The target is a DinI family protein from Salmonella enterica. The site on it is a largely helical surface, rich in acidic side chains, with a few aromatic residues and a short loop alongside.

Target sequence: MSMIKLDIEFSSMGETTESQAKIFAVEIQQRIQSEYPDSLVRVDIVFSGFGGLSVIADSCDEHDEITERVNDIQRDVWDDGAWRNAA

The binder is an antibody Fv with a heavy chain (HC) and a light chain (LC).

Starting sequences: VH: EVHLVESGGGLVQPGRSLRLSCAASGFKFRNSSMHWVRQAPGKGLEWVSDISGRTGKTGYADSVKGRFTVSRDNAKNSLYLQMNSLRGEDTAIYYCAKEDNNPNLLFYKEMDVWGQGTTVTVSS VL: DIQMTQSPILLSASVGDRVTITCRASQSVSNFLNWYQQRTNGSPRLLIYAASNLQSGVPSRFSGSGSGTDFTLTINSLQPDDEADYYCQQTGQPPSYTFGAGTRLEIK

The predicted pose of the binder on its target:
């Protein structure tokens, strides 16, 4: 069982409202959970100035694979923009 | 060392097609979004298209939407641009560029490595 | 679409000078603004990302500032190799990624 914890720093989201940011986080969590159904997945909006991705996996290769997949998911959801209008 | 090499440029007539390629090395190609950016003679830079690494999601500038198709082959570390229905205003140097994949900077779309460009001339 | 206006279009300066180039967005792009350098017959090179962060390998005499609609690129102690075209790029309105029209910096 892997753990995937993503903290998205709110100040890195430009003109995004807090409501939009929360919807963005929900979309990201749903997509990650779909690809890693047995993993414990948390995606939060943080205001601390310290965003980041923490992955616990069985190997370095699996860790790197998950990390880069999560980054790609974030980019795709950001670019789609559907989350901006749902708030 | 990250390296991008474009090819496939040339002289073509309006209405015809051309396929550009970009060969990538020195990084995990499948993990980076890739971009095409063009530069008409004596003009500035114009973003053309992008494609996500693993999902393959694509985006296009309005000026090329419906005519150009970006694609990638991750097994060959290659990015492609299929250009159909070419017009004179498509004449440019075409660059491929790698987007940085730093997890703390994902949304800024900084293109941290660029190829040398390949020239497309659309003329009668 | 967001329009990006760079000024000046042409800038002439001497080695050792401090120069500034400005970029104005037609609407706020927050800090989603990158700067690129392109030397004659060269490819673009990333200088600054997220308005103010210096790309690895870029000399510290380059700096960026601004947020929202108004941005500046500053070159302190101009060197001969800084002769180039400079472009800003907004990325705050995907899928729109608009470049400014460019600023040509000539060294006297």
């Amino acid at each position: 069982m892997s753990m995937i914890k993503l903290d998205i720093e709110f100040s890195s989201m430009g003109e995004t409202t807090e409501s939009q940011a929360k919807i963005f986080a929900v979309e990201i969590q749903q997509r990650i959970q779909s690809e890693y159904p047995d993993s414990l997945v948390r995606v939060d909006i943080v205001f601390s100035g310290f965003g980041g991705l923490s992955v616990i996996a069985d190997s370095c290769d699996e860790h790197d694979e998950i990390t880069e997949r999560v980054n790609d998911i974030q980019r795709d959801v950001w670019d789609d923009g559907a989350w901006r209008n749902a708030a | 060392e990250v390296h991008l090499v474009e090819s496939g440029g040339g002289l073509v007539q309006p209405g015809r097609s051309l396929r550009l390629s970009c060969a990538a090395s020195g990084f995990k190609f499948r993990n980076s979004s890739m971009h095409w950016v063009r530069q008409a003679p004596g003009k500035g830079l114009e973003w053309v298209s992008d494609i996500s690494g693993r999902t393959g999601k694509t985006g296009y500038a309005d000026s090329v939407k419906g005519r150009f198709t970006v694609s990638r082959d991750n097994a060959k570390n290659s990015l492609y641009l299929q250009m159909n229905s070419l017009r004179g205003e498509d004449t440019a140097i075409y660059y491929c560029a790698k987007e940085d994949n730093n997890p703390n900077l994902l949304f800024y779309k900084e293109m941290d490595v660029w190829g040398q460009g390949t020239t497309v001339t659309v003329s009668s | 679409d967001i329009q990006m206006t760079q000024s000046p279009i042409l800038l002439s300066a001497s080695v050792g000078d401090r120069v500034t180039i400005t970029c104005r967005a037609s609407q706020s792009v927050s800090n989603f603004l990158n700067w690129y350098q392109q030397r004659t017959n060269g490819s673009p090179r990333l200088l600054i990302y997220a308005a103010s962060n210096l790309q690895s390998g870029v000399p510290s005499r380059f700096s960026g500032s601004g947020s929202g609609t108004d941005f500046t690129l500053t070159i302190n102690s101009l060197q001969p190799d800084d002769e180039a075209d400079y472009y800003c790029q907004q990325t705050g309105q995907p899928p729109s990624y608009t470049f400014g029209a460019g600023t040509r910096l000539e060294i006297k």

Nothing was measured at the bench: all structures and effects on binding were computed. Residues are numbered sequentially along each chain, not by an antibody scheme, and those without an HC or LC label belong to the target. Each variant was made from the best design so far, called the template.

## HC Y108H and LC S30K

HC Y108 in CDR-H3 grazed target S12, while LC S30 in CDR-L1 lay against G14 and E15. Predicted affinity fell when both were replaced. The complex could not be modelled reliably, and neither substitution could be singled out.

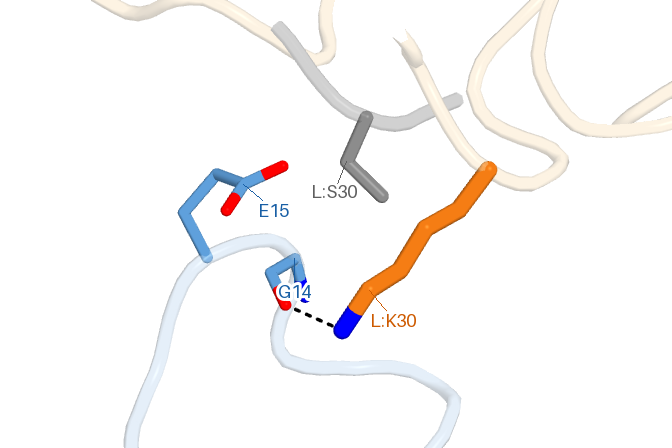
LC S30K beside target G14 and E15, with the old side chain in gray, the new one in orange and target residues in blue. Only one of the repeated predictions is pictured each time, with dashes for its possible hydrogen bonds; some don't hold up in repeat predictions, and the text doesn't count them.

## HC N101E and HC F107Y

In CDR-H3, HC N101 brushed N71 and R75, and HC F107 nestled against F24, Q74 and W78. Predicted affinity was essentially unchanged, so the template stayed. The tyrosine kept both aromatic neighbors and hydrogen-bonded to Q74, suggesting room for a hydroxyl. The glutamate only skimmed N71, and HC K57 lost its salt bridge to D80.

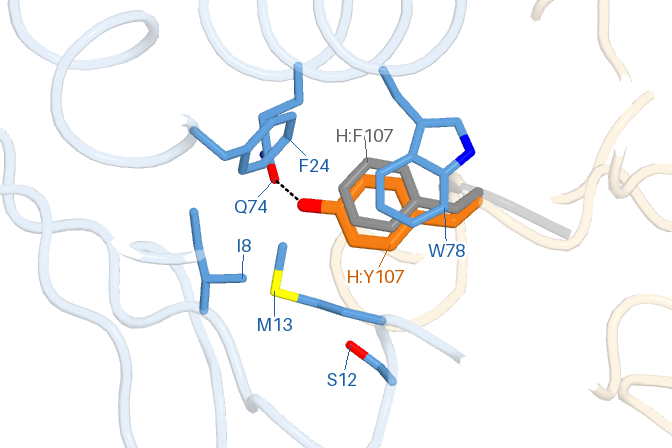
HC F107Y among target residues including F24, Q74 and W78.

## HC Y108R

HC Y108, with its glancing contact to S12, was now changed alone. Arginine was predicted to destabilize the complex. No dependable structure emerged, but both variants at this position fit the idea that the large tyrosine ring helps support CDR-H3.

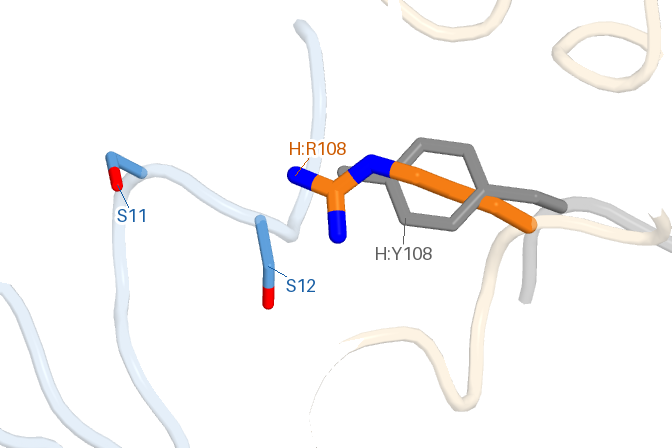
HC Y108R near target S11 and S12.

## LC P95Y

LC P95 in CDR-L3 had no lasting contact with the target. With tyrosine there, predicted affinity rose, and this variant became the template. The new side chain rested against D79, so it probably helped by reaching a surface that proline could not.

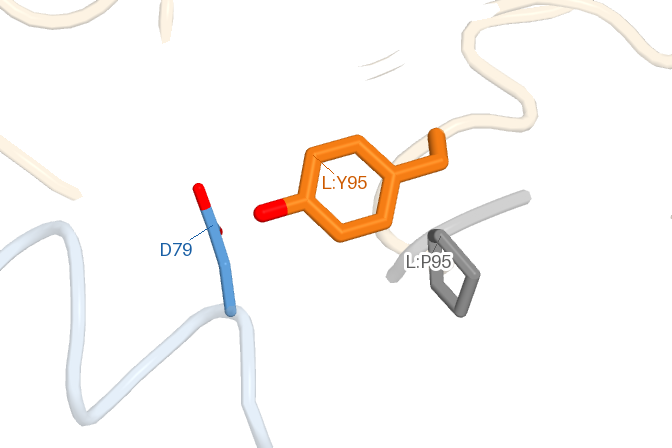
LC P95Y beside target D79.

## HC K109L

HC K109 in CDR-H3 lay along R75 and formed a salt bridge with D79. Predicted affinity was lower with leucine. The R75 contact survived, but the salt bridge was gone, which suggests that a nonpolar chain could not make up for the lost charge pair.

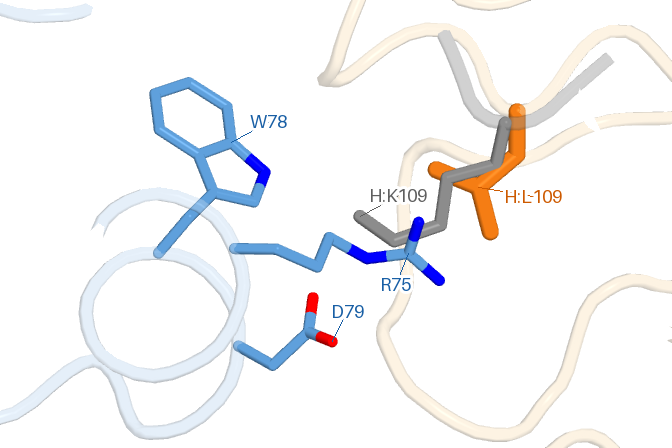
HC K109L with target R75, W78 and D79.

## LC S28N and LC P94R

LC S28 in CDR-L1 hydrogen-bonded to E15, and LC P94 in CDR-L3 sat against D79. Together, the substitutions lowered predicted affinity. Asparagine kept the E15 bond, while arginine bonded to the D79 backbone but came close to the positive R84. That repulsion may have contributed, as may the loss of a salt bridge between HC D50 and R75.

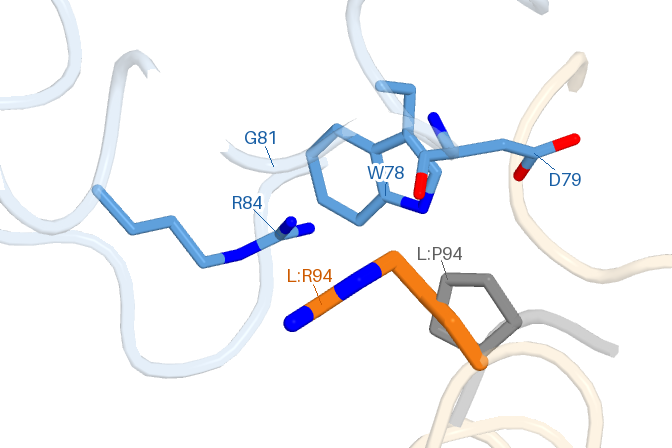
LC P94R near target W78, D79 and R84.

## HC S33D and LC S30R

HC S33 in CDR-H1 hydrogen-bonded to R75, and LC S30 to the backbone of E15. Predicted affinity fell sharply. Both new charges looked complementary to those partners, yet the antibody could not be placed with confidence. One or both positions may need a small, neutral side chain.

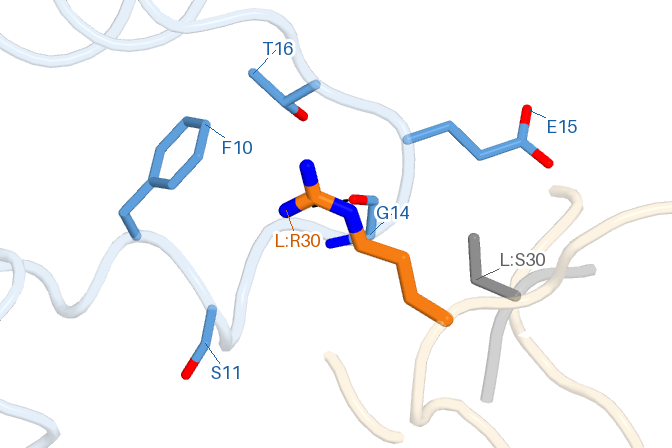
LC S30R near target G14, E15 and T16.

## HC D50E and HC F107L

HC D50 in CDR-H2 formed a salt bridge with R75, and HC F107 contacted F24, Q74 and W78. This pair was predicted to destabilize the complex severely, leaving no trustworthy structure. Since tyrosine had been tolerated at HC 107, losing the aromatic ring is a plausible cause, though the longer acid at HC 50 could also be responsible.

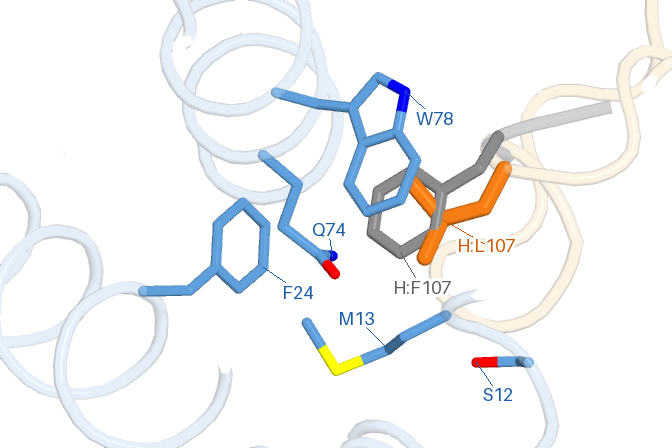
HC F107L with target F24, Q74 and W78.

## HC R54S and LC P94R

HC R54 in CDR-H2 paired with E65, leaned on E68 and the like-charged R69, and made a backbone hydrogen bond to D72. LC P94 touched D79. Predicted affinity held about level, and the template was retained. Serine kept the backbone bond and added hydrogen bonds to R69 and D72, perhaps offsetting the lost salt bridge. LC R94 again approached R84.

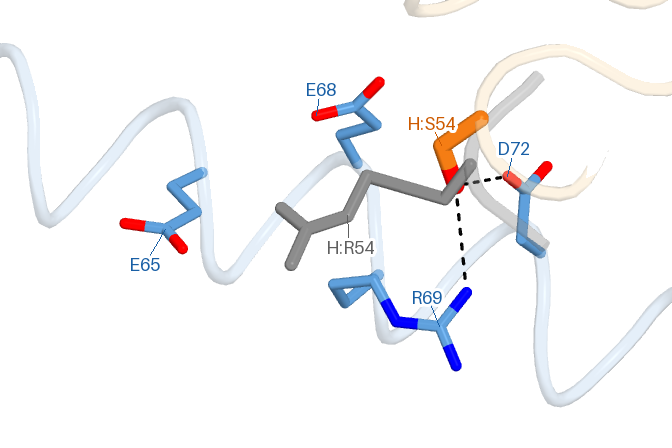
HC R54S with target E65, E68, R69 and D72.

## HC S52R and LC N31K

HC S52 in CDR-H2 only just reached D72 and R75, and LC N31 in CDR-L1 had no consistent partner. Predicted affinity rose sharply, and both substitutions entered the template. The arginine stretched along D72 and R75 and formed salt bridges with D76 and D79, while the lysine made no stable contact. Bridging two acids a helical turn apart is the likelier explanation, although neither change was tested alone.

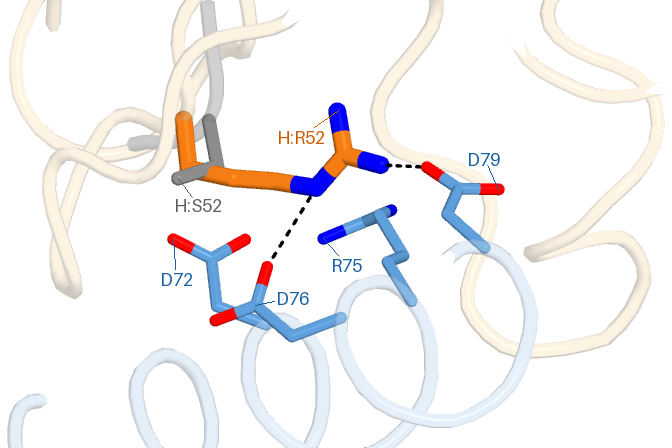
HC S52R with target D72, R75, D76 and D79.

## HC N101D

In the new template, HC N101 hydrogen-bonded to E68 and R75. Aspartate gave lower predicted affinity. It lost both bonds and merely brushed N71 and R75. An amide can donate a hydrogen bond to E68, whereas a carboxylate cannot and was probably repelled.

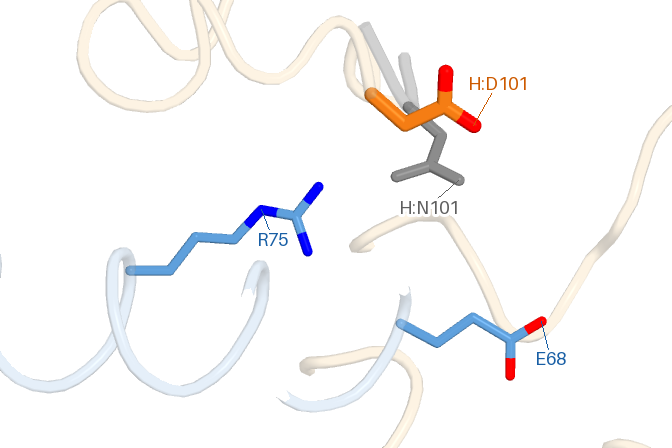
HC N101D with target E68 and R75.

## HC K109Y and LC F32Y

HC K109 held its salt bridge to D79, and LC F32 in CDR-L1 rested on W78. With tyrosine at both positions, predicted affinity was far lower, and the binding geometry was uncertain. Removing the lysine's charge probably hurt, as with leucine, but the added hydroxyl at LC 32 may have contributed.

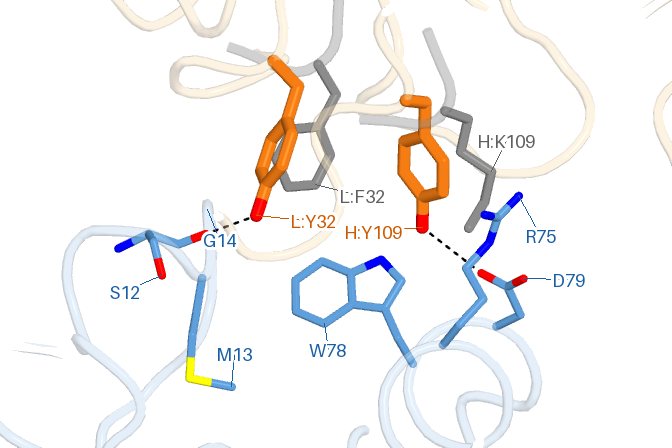
LC F32Y and HC K109Y with target residues including G14, R75, W78 and D79.

## HC R54G

HC R54 now formed salt bridges with D64 and E65 and lay across E68, R69 and D72. Glycine was predicted to destabilize the complex greatly. Of this residue's contacts, only the backbone bond to D72 remained. Unlike serine, glycine offers no replacement side-chain bonds, and it may also have loosened CDR-H2.

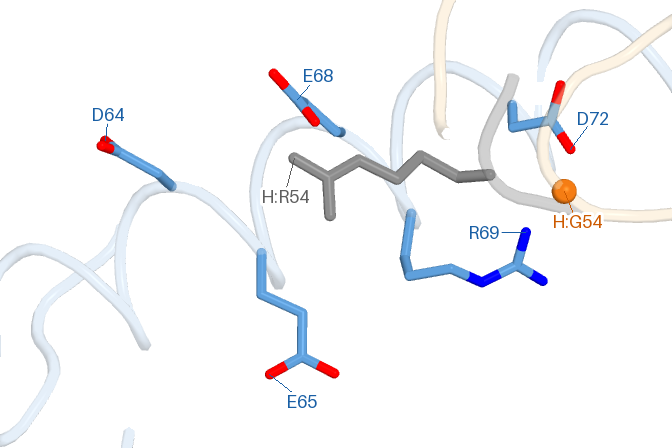
HC R54G with target D64, E65, E68, R69 and D72.

## HC N104D and LC G92A

Neither HC N104 in CDR-H3 nor LC G92 in CDR-L3 was in steady contact with the target. Predicted affinity was higher with the pair, and both were carried forward. The new residues found no partners either, but HC R52 and HC L106 gained backbone-mediated hydrogen bonds with R75. The benefit may have come indirectly, through loop shape.

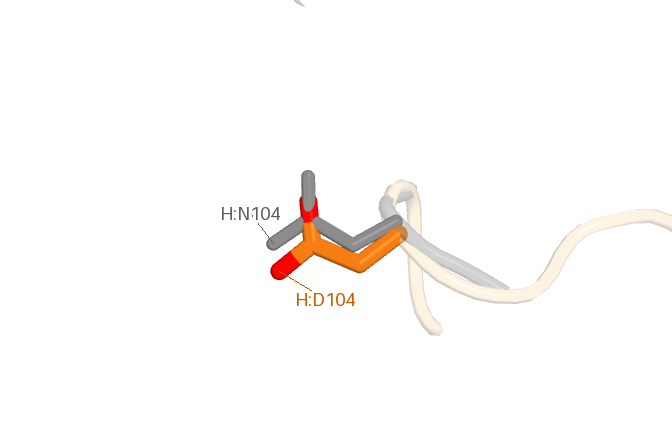
HC N104D, with no target residue near enough to show.

## LC P94D

LC P94 still sat against D79. Replacing it with aspartate sent predicted affinity steeply down. No reliable complex was obtained, but placing an acid beside D79 would be expected to cause repulsion, on top of losing proline's rigidity.

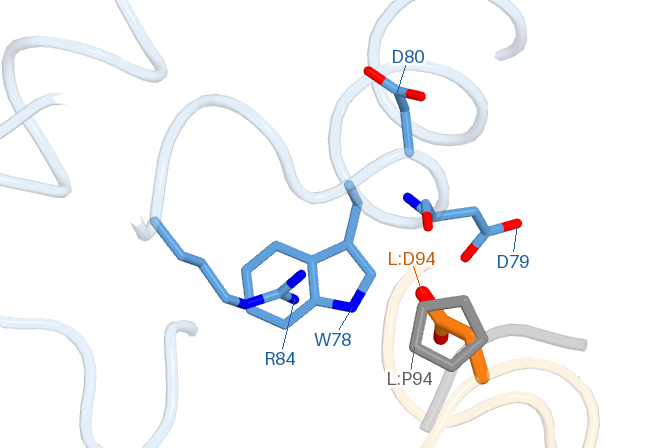
LC P94D near target W78, D79, D80 and R84.

## LC Y97N

LC Y97 in CDR-L3 made only marginal contact with D79. Predicted affinity fell a long way with asparagine. That contact vanished, and HC R52 lost interactions with D72 and R75, although CDR-H1 gained some with E68. The tyrosine may have been buttressing the neighboring loops.

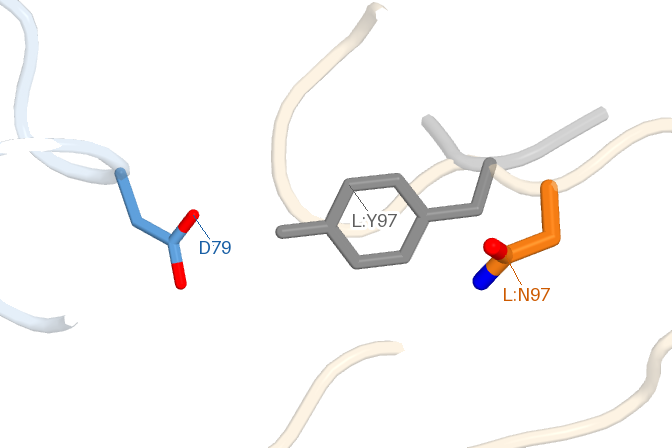
LC Y97N near target D79.

## HC E110R

HC E110 in CDR-H3 had no persistent target contact. Reversing its charge was predicted to stabilize the complex, and the variant became the template. The arginine found no steady partner either, while HC N101 traded its bonds to E68 and R75 for a backbone bond to R75. These contacts do not explain the gain, though a more positive binder may suit this acidic surface.

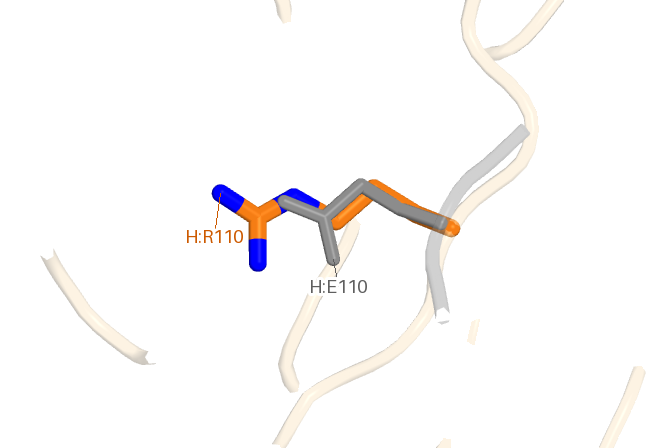
HC E110R, with no target residue close enough to draw.

## HC G53K and HC K109R

HC G53 in CDR-H2 grazed D72, and HC K109 paired with D79. Predicted affinity was much lower for this variant. The new lysine formed a salt bridge with D72 and the arginine kept the one to D79, but both lay near the positive R75, and HC R52 lost its packing against D72 and R75. Crowding and repulsion probably outweighed the extra charge pair.

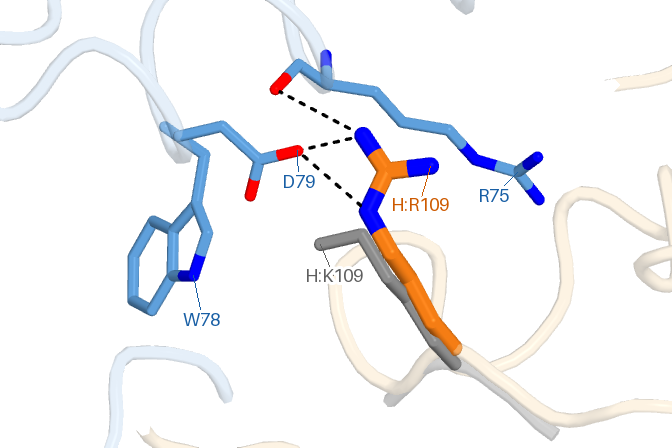
HC K109R with target R75, W78 and D79.

## The best design and its lessons

The best design was the HC E110R variant, which also carried HC S52R, HC N104D, LC N31K, LC G92A and LC P95Y. Its predicted affinity was far higher than that of the starting antibody, and its interface was modelled with confidence.

Final sequences: VH: EVHLVESGGGLVQPGRSLRLSCAASGFKFRNSSMHWVRQAPGKGLEWVSDIRGRTGKTGYADSVKGRFTVSRDNAKNSLYLQMNSLRGEDTAIYYCAKEDNNPDLLFYKRMDVWGQGTTVTVSS VL: DIQMTQSPILLSASVGDRVTITCRASQSVSKFLNWYQQRTNGSPRLLIYAASNLQSGVPSRFSGSGSGTDFTLTINSLQPDDEADYYCQQTAQPYSYTFGAGTRLEIK

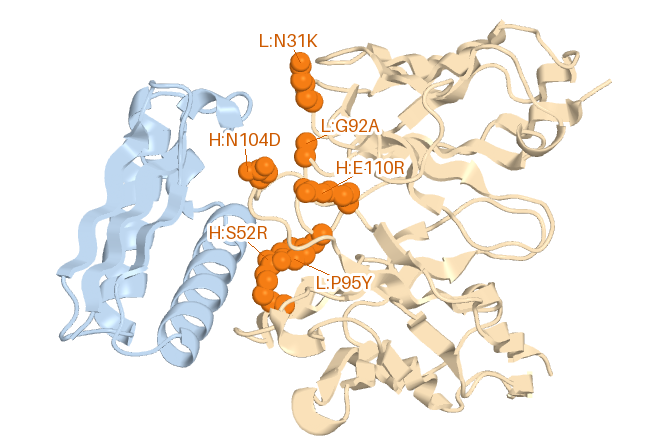
The final complex, with the target in pale blue, the binder in pale orange and side chains that differ from the start as orange spheres.

The predictions favor positive side chains placed precisely along the acidic helix: arginine at HC 52 for D76 and D79, lysine at HC 109 for D79, and lysine at HC 57 for D80. HC 54 appears to need a side chain that bonds to the helix, either arginine or possibly serine, and HC 101 did better with an amide than with aspartate.

They also favor aromatic rings at HC 107 against F24 and W78, at LC 32 against W78, and at LC 95 against D79. The tyrosines at HC 108 and LC 97 are worth keeping despite their modest contacts, as is arginine rather than glutamate at HC 110.

The predictions argue against glycine at HC 54, an uncharged residue at HC 109 and an acid at LC 94. Less certainly, since these came in pairs, they disfavor long basic side chains at LC 30 and further positive charge crowded around target R75.